# Nanobody changes against a Desulfovibrionaceae HPt domain-containing protein

Target, an HPt domain-containing protein from Desulfovibrionaceae: MDAASIAGALGKIGYDVDLYLDLCRICLQEIPVLRERLAGCPAQGSEEVFRLAHSCKNTCGAIGADICAALCARVETAARAGDAGETGALVGELVPELVRVEATVRRVLEDPVAYGLVPPE

Starting nanobody, numbered sequentially rather than by an antibody scheme: QVQLVESGGGLAQAGGSLRLSCAASGRTFDIVSVAWFRQPPGKEREFVAAGFVKSDSPYYADSVKGRFTISRDNAKNTVYLQMNSLKPEDTAVYYCAAADAIVLDSGDEYDYWGQGTQVTVSS

Modelled complex:
């Protein structure tokens, strides 16, 4: 996540910094669960992988984690097509990216001002 | 797997109030986002309000800010829309929606939908 991606996400919600930070808090609760469930069903249950990737795409996109959202979309497409090999490979790329997003979101919440997140008065 | 049922619609006078309810059942513990949409007569469905199960920070369409309030009772798996200062242009079928992810005003990204309840506001 970078400043431009965060600014894009803020723009979608009228630059409501308090709401953005709450979305980040929700992401910290959801991302570890999504990561664990994705790692637990690599090739089986392509419908479950599709659902998890779809949820992950929307959750990451909401906070401006655009690289992660793009990977989620690729997993989603591969799972829908029934391509177990590609789905597994893309999940392998997605899991480390989820770890990076989680780490970045923690830093944003620890020091929002460093990321340009200053509440209006 | 998740069922949403709206209630509380009906006829109101301009300036009046109504409270809509949306009862959720089934596999509800994965729900992250809840919302209300509406479809006015002859128009496309439009966003009204969104809320989140784990946060008290709601998100509203500009046309309803200050007049409508989304809320929830997690123990009852129920979402509410309190509609005050009603106007004839609020006349619509109101729909409850929910998702297993963070979703705001994009209707296509909500996973579960209710059947709708009619709200009619006379002048």
């Amino acid at each position: 996540m970078d400043a431009a991606s965060i600014a894009g996400a803020l723009g979608k919600i009228g630059y409501d910094v308090d709401l953005y930070l709450d979305l980040c808090r929700i992401c910290l609760q959801e991302i570890p669960v999504l990561r664990e469930r994705l790692a637990g069903c690599p090739a089986q249950g392509s419908e479950e992988v599709f659902r998890l990737a779809h949820s992950c795409k929307n959750t990451c996109g909401a906070i401006g984690a655009d690289i992660c959202a793009a990977l989620c979309a690729r997993v989603e497409t591969a799972a829908r097509a029934g391509d177990a090999g590609e789905t597994g490979a893309l999940v392998g790329e997605l899991v480390p990216e989820l770890v990076r997003v989680e780490a970045t979101v923690r830093r944003v919440l620890e020091d929002p001002v460093a990321y340009g997140l200053v509440p209006p008065e | 797997q998740v069922q949403l049922v709206e209630s509380g619609g009906g006829l109101a006078q301009a300036g009046g109030s109504l409270r809509l309810s949306c009862a959720a059942s089934g596999r509800t513990f994965d729900i992250v986002s809840v919302a209300w949409f509406r479809q006015p007569p002859g128009k496309e469905r439009e966003f009204v309000a969104a809320g989140f199960v784990k946060s008290d920070s709601p998100y509203y369409a500009d046309s309803v800010k200050g007049r409508f309030t989304i809320s929830r009772d997690n123990a009852k798996n129920t979402v509410y829309l309190q509609m005050n200062s009603l106007k004839p242009e609020d006349t619509a079928v109101y729909y409850c929606a929910a998702a297993d992810a963070i979703v705001l005003d994009s209707g296509d990204e909500y996973d579960y939908w209710g059947q709708g309840t009619q709200v009619t506001v006379s002048s």

Every structure and effect reported here comes from computational prediction, not measurement.

## Candidate 1: A99S

The change A99S replaces a CDR3 alanine that has no steady contact with the target. The predicted effect is negative, and the starting design remains the current lead. Serine makes no steady contact either, so the interface does not explain the loss.

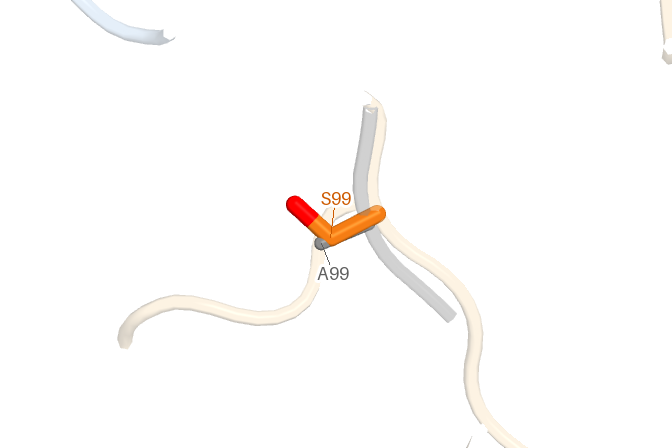
Close-up of A99S, with no target residue near enough to draw; close-ups show the old side chain in gray, the new one in orange and target residues in blue. Each close-up shows one of several predicted models, with close polar atoms joined by dashes; some don't hold up in repeat predictions, and the text doesn't count them.

## Candidate 2: I102F

In CDR3, I102 packs against target L23, I26, T59 and A62, and its backbone forms a hydrogen bond to T59. Phenylalanine here has a strongly negative predicted effect and is not kept. The variant has no reliable pose, so its contacts cannot be read. The largely nonpolar site may fit isoleucine too closely to accept a ring.

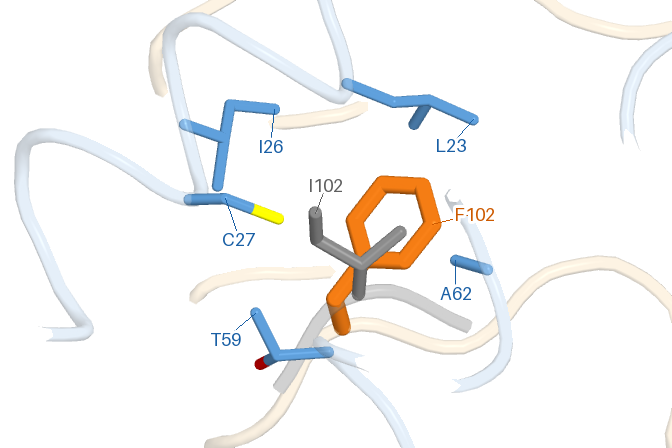
I102F with target L23, I26, C27, T59 and A62.

## Candidate 3: R27Y

This change replaces a CDR1 arginine that lies near the like charges of target R37 and R51. The predicted effect is neutral, and the current lead stands. Tyrosine removes the charge but finds no steady contact, which suggests that the apparent repulsion costs little.

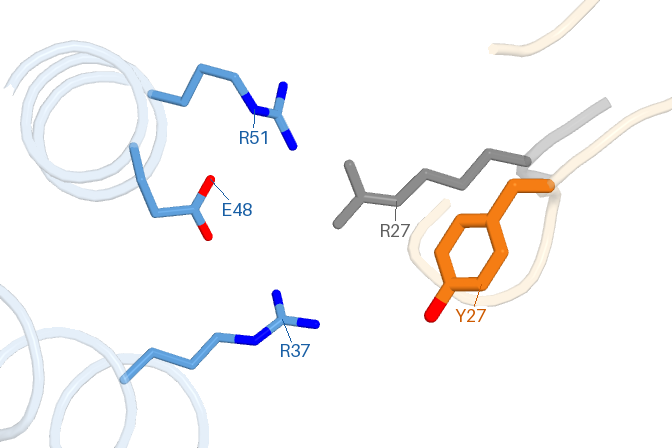
R27Y with target R37, E48 and R51.

## Candidate 4: S55P

The nanobody's S55, in CDR2, packs against target D22 and forms a hydrogen bond to it. With proline, the predicted effect is negative, so serine stays. Proline touches D22 and I26 but cannot donate a hydrogen bond. The salt bridge from nanobody K54 to target E30 and the I102 backbone bond to target T59 also disappear, perhaps because the rigid ring alters how the loop sits.

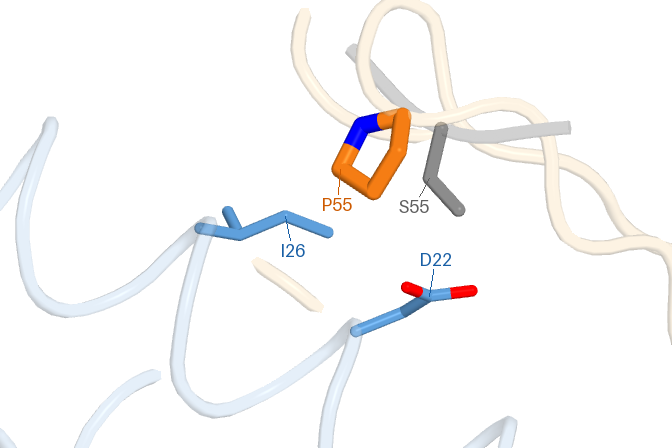
S55P with target D22 and I26.

## Candidate 5: P58A

P58, also in CDR2, has no steady contact with the target. Changing it to alanine has a strongly positive predicted effect, and this candidate becomes the current lead. Alanine makes no steady contact either, and nanobody S55 stops packing against target D22, so the contacts do not account for the gain. Removing proline's backbone constraint may let the neighboring S57 and Y59 settle more comfortably against the target.

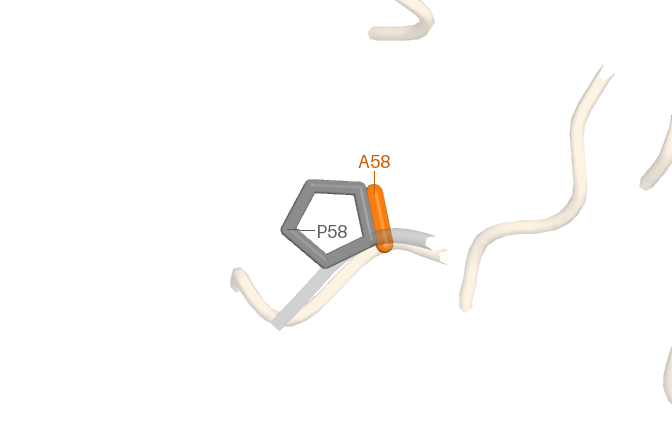
P58A, with no target residue near enough to draw.

## Candidate 6: F52Y

On the current lead, which now carries P58A, F52Y adds a hydroxyl to a CDR2 ring that rests on target L23 and I26. The predicted effect is neutral, and phenylalanine is retained. Tyrosine keeps both contacts, while nanobody I102 additionally touches target C27. The shared ring probably does the work, since the hydroxyl finds no partner on the target.

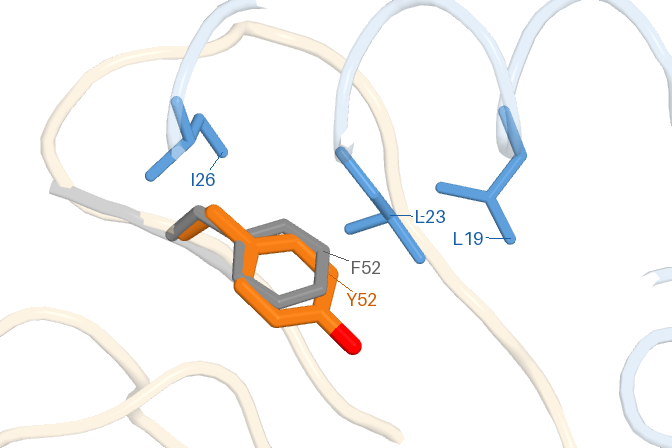
F52Y with target L19, L23 and I26.

## Candidate 7: I102Y

Tyrosine replaces the CDR3 isoleucine that sits among target L23, I26, T59 and A62. The predicted effect is strongly negative, and the change is dropped. As with phenylalanine, no dependable pose emerges. Both results are consistent with a site too confined for an aromatic side chain.

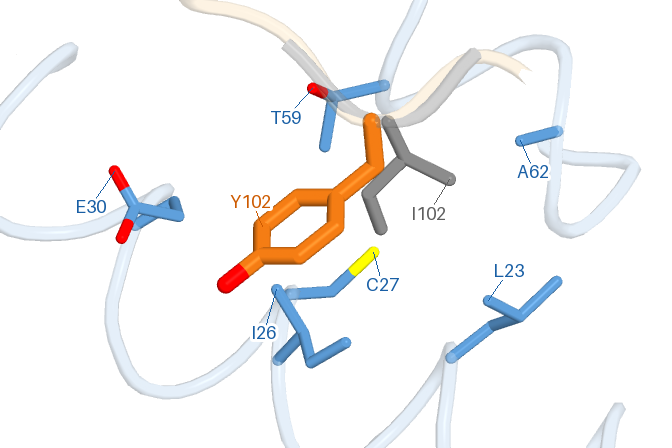
I102Y, laid onto the earlier design's pose, with target L23, I26, C27, E30, T59 and A62.

## Candidate 8: V103N

V103, in CDR3, only grazes target N58. Asparagine gives a negative predicted effect and is not carried forward. It makes no steady contact, and the adjacent I102 loses its backbone hydrogen bond to target T59. Valine's branched side chain may help hold this stretch of the loop in place.

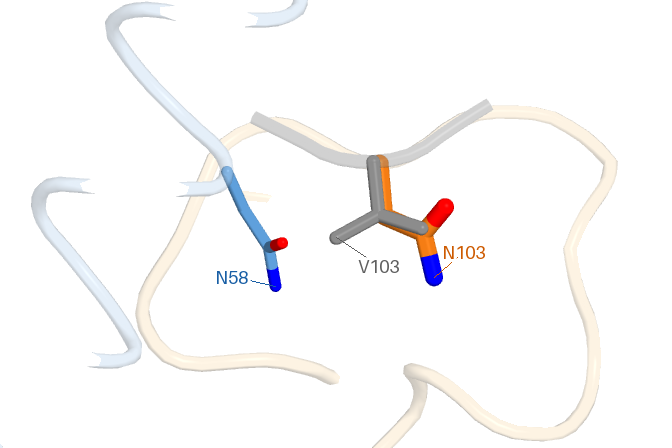
V103N with target N58.

## Candidate 9: V32Y

This change enlarges a CDR1 valine that packs against target E30. The predicted effect is strongly negative, leaving the current lead in place. Tyrosine keeps the packing and adds a hydrogen bond to E30. However, the current lead's salt bridge from nanobody D30 to target R37 is lost, as is the I102 backbone bond to target T59. The ring probably needs more room than is available, at the expense of those bonds.

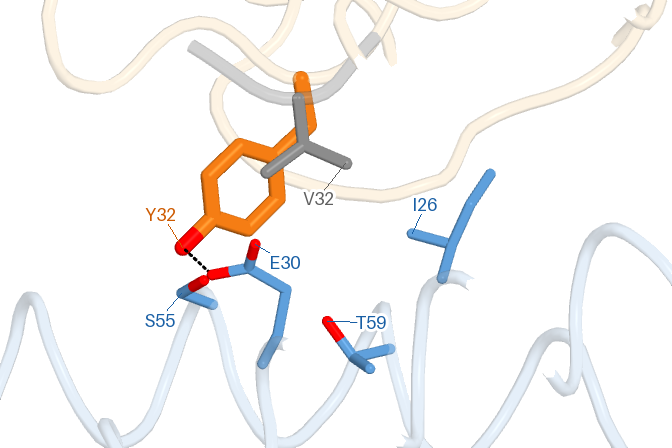
V32Y with target I26, E30, S55 and T59.

## Candidate 10: V32W

Tryptophan now replaces the same valine beside target E30. Again the predicted effect is strongly negative, and valine stays. The pose shifts, and the new ring lies against target I26 and T59. Nanobody D30 trades its salt bridge with target R37 for a hydrogen bond to target S55, and nanobody F52 moves from target L23 to L19. Both aromatic changes suggest that bulk here disturbs the surrounding fit.

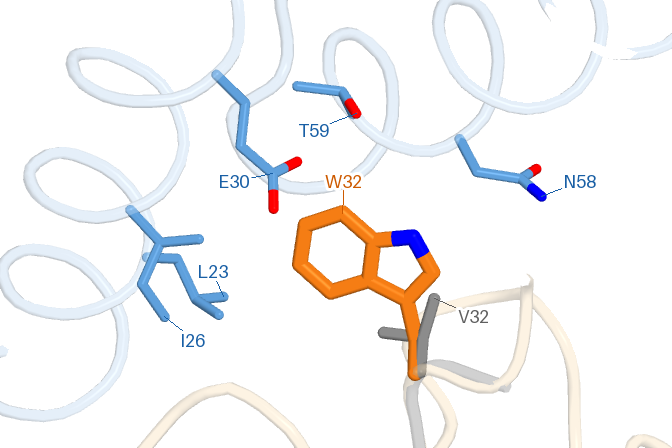
V32W, with the old binder laid onto the new pose, alongside target L23, I26, E30, N58 and T59.

## Candidate 11: I102T

Threonine keeps isoleucine's branching but is smaller and more polar, at the position that contacts target L23, I26, T59 and A62. This candidate has a strongly negative predicted effect and is set aside. T102 touches target C27 and A62 and forms a hydrogen bond to E30, but leaves L23, I26 and T59. Nanobody D30 and K54 both lose their salt bridges. Taken with the aromatic variants, this suggests that the site needs both isoleucine's size and its nonpolar character.

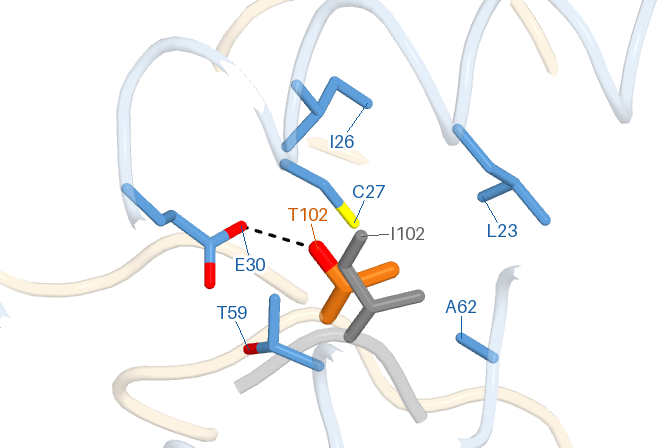
I102T with target L23, I26, C27, E30, T59 and A62.

## Candidate 12: A101K

A101, in CDR3, packs against target S55. For lysine at this position, the predicted effect is strongly negative, and the current lead is unchanged. The long side chain reaches target H54, S55 and N58, and nanobody E109 gains a hydrogen bond to H54. Meanwhile, I102 loses its backbone bond to target T59 and L104 leaves target I13. Lysine likely props the loop away from its more useful contacts.

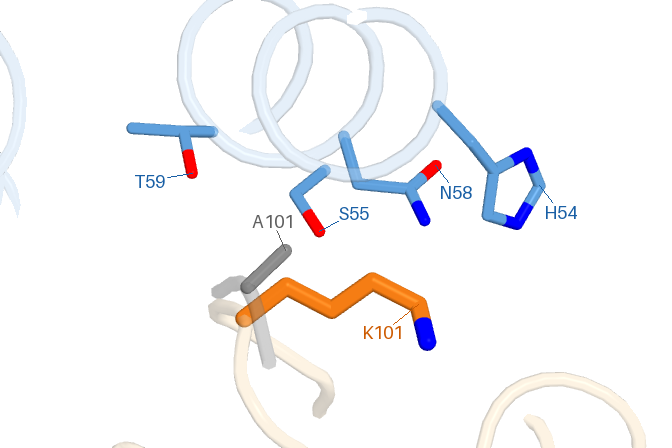
A101K with target H54, S55, N58 and T59.

## Candidate 13: L104E

The change L104E puts an acid in place of the CDR3 leucine that packs on target I13. Its predicted effect is strongly negative, so it is discarded. Glutamate still touches I13 but gains no polar partner. Holding a charge against a nonpolar side chain probably carries a cost in lost hydration.

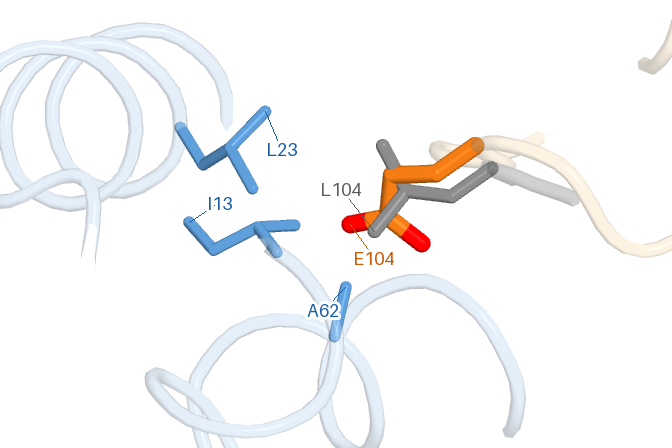
L104E with target I13, L23 and A62.

## Candidate 14: L104Y

Tyrosine replaces the same leucine next to target I13. The predicted effect is again strongly negative, and leucine remains. The ring packs on target I13, L23 and A62, and a hydrogen bond forms to the A62 backbone. These added contacts do not explain the loss. With the glutamate result, they suggest a preference for a moderately sized, wholly nonpolar side chain.

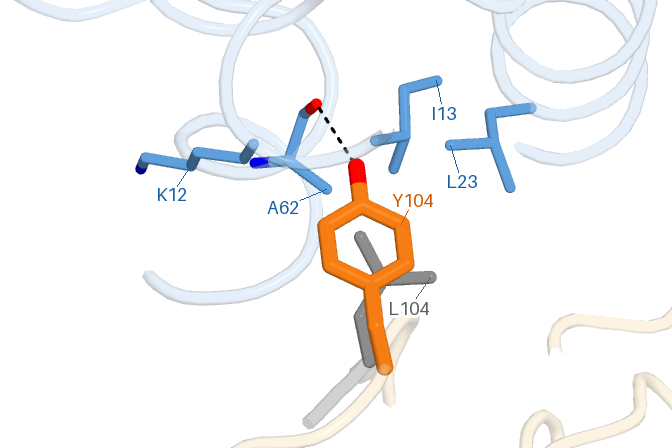
L104Y with target K12, I13, L23 and A62.

## Candidate 15: A101G

This change removes the CDR3 methyl group that packs against target S55. The predicted effect is positive, and the candidate becomes the current lead. Glycine only brushes target S55, N58 and T59, while nanobody V103 now packs on N58. Having no side chain may let the loop lie closer to the target helix, which also fits the result with lysine.

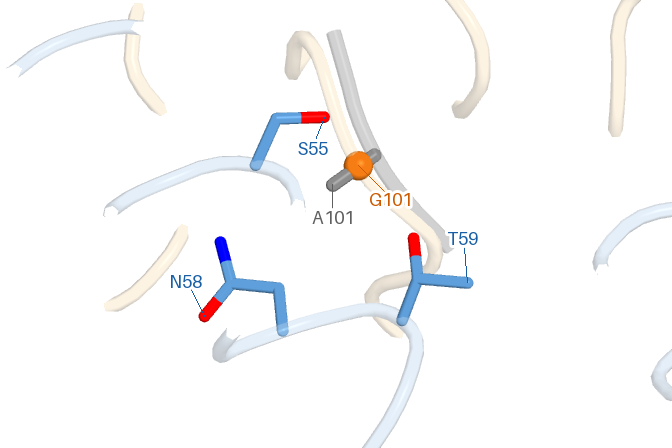
A101G with target S55, N58 and T59.

## The final design

The best design overall carries P58A and A101G. Its predicted effect relative to the start is strongly positive, and its interface is modelled with confidence.

Final sequence: QVQLVESGGGLAQAGGSLRLSCAASGRTFDIVSVAWFRQPPGKEREFVAAGFVKSDSAYYADSVKGRFTISRDNAKNTVYLQMNSLKPEDTAVYYCAAADGIVLDSGDEYDYWGQGTQVTVSS

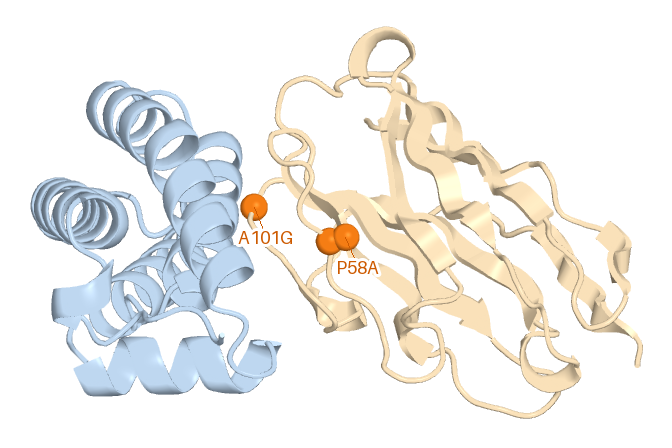
The final complex, with the target in pale blue, the nanobody in pale orange and the side chains that differ from the start as orange spheres.

## What the predictions favor against this target

The predictions favor a closely fitted nonpolar center on the target's helices. Nanobody I102 packs among target L23, I26, T59 and A62, with a backbone hydrogen bond to T59 that several poorer candidates lose. Position 104 favors leucine against target I13, and position 52 accepts phenylalanine or tyrosine over target L23 and I26. Valine is preferred to the alternatives tried at 32, beside target E30, and at 103, beside target N58.

Polar contacts surround this center. In the final model, nanobody D30 forms salt bridges with target R37 and R51, D100 with R51, and K54 with E30. Nanobody S57, Y59 and D111 form hydrogen bonds to target D22, the K12 backbone and H54, respectively. None of these positions is varied, so their individual contributions are unknown. Nanobody R27 pairs with target E48, although its earlier replacement makes little difference.

The predicted gains come from smaller, more flexible loop residues: alanine at 58 and glycine at 101. The predictions disfavor aromatic rings at 32, 102 and 104, polar replacements at 102 to 104, lysine at 101, proline at 55 and serine at 99. Extra contacts alone are a poor guide, since several changes add them and still have a strongly negative predicted effect.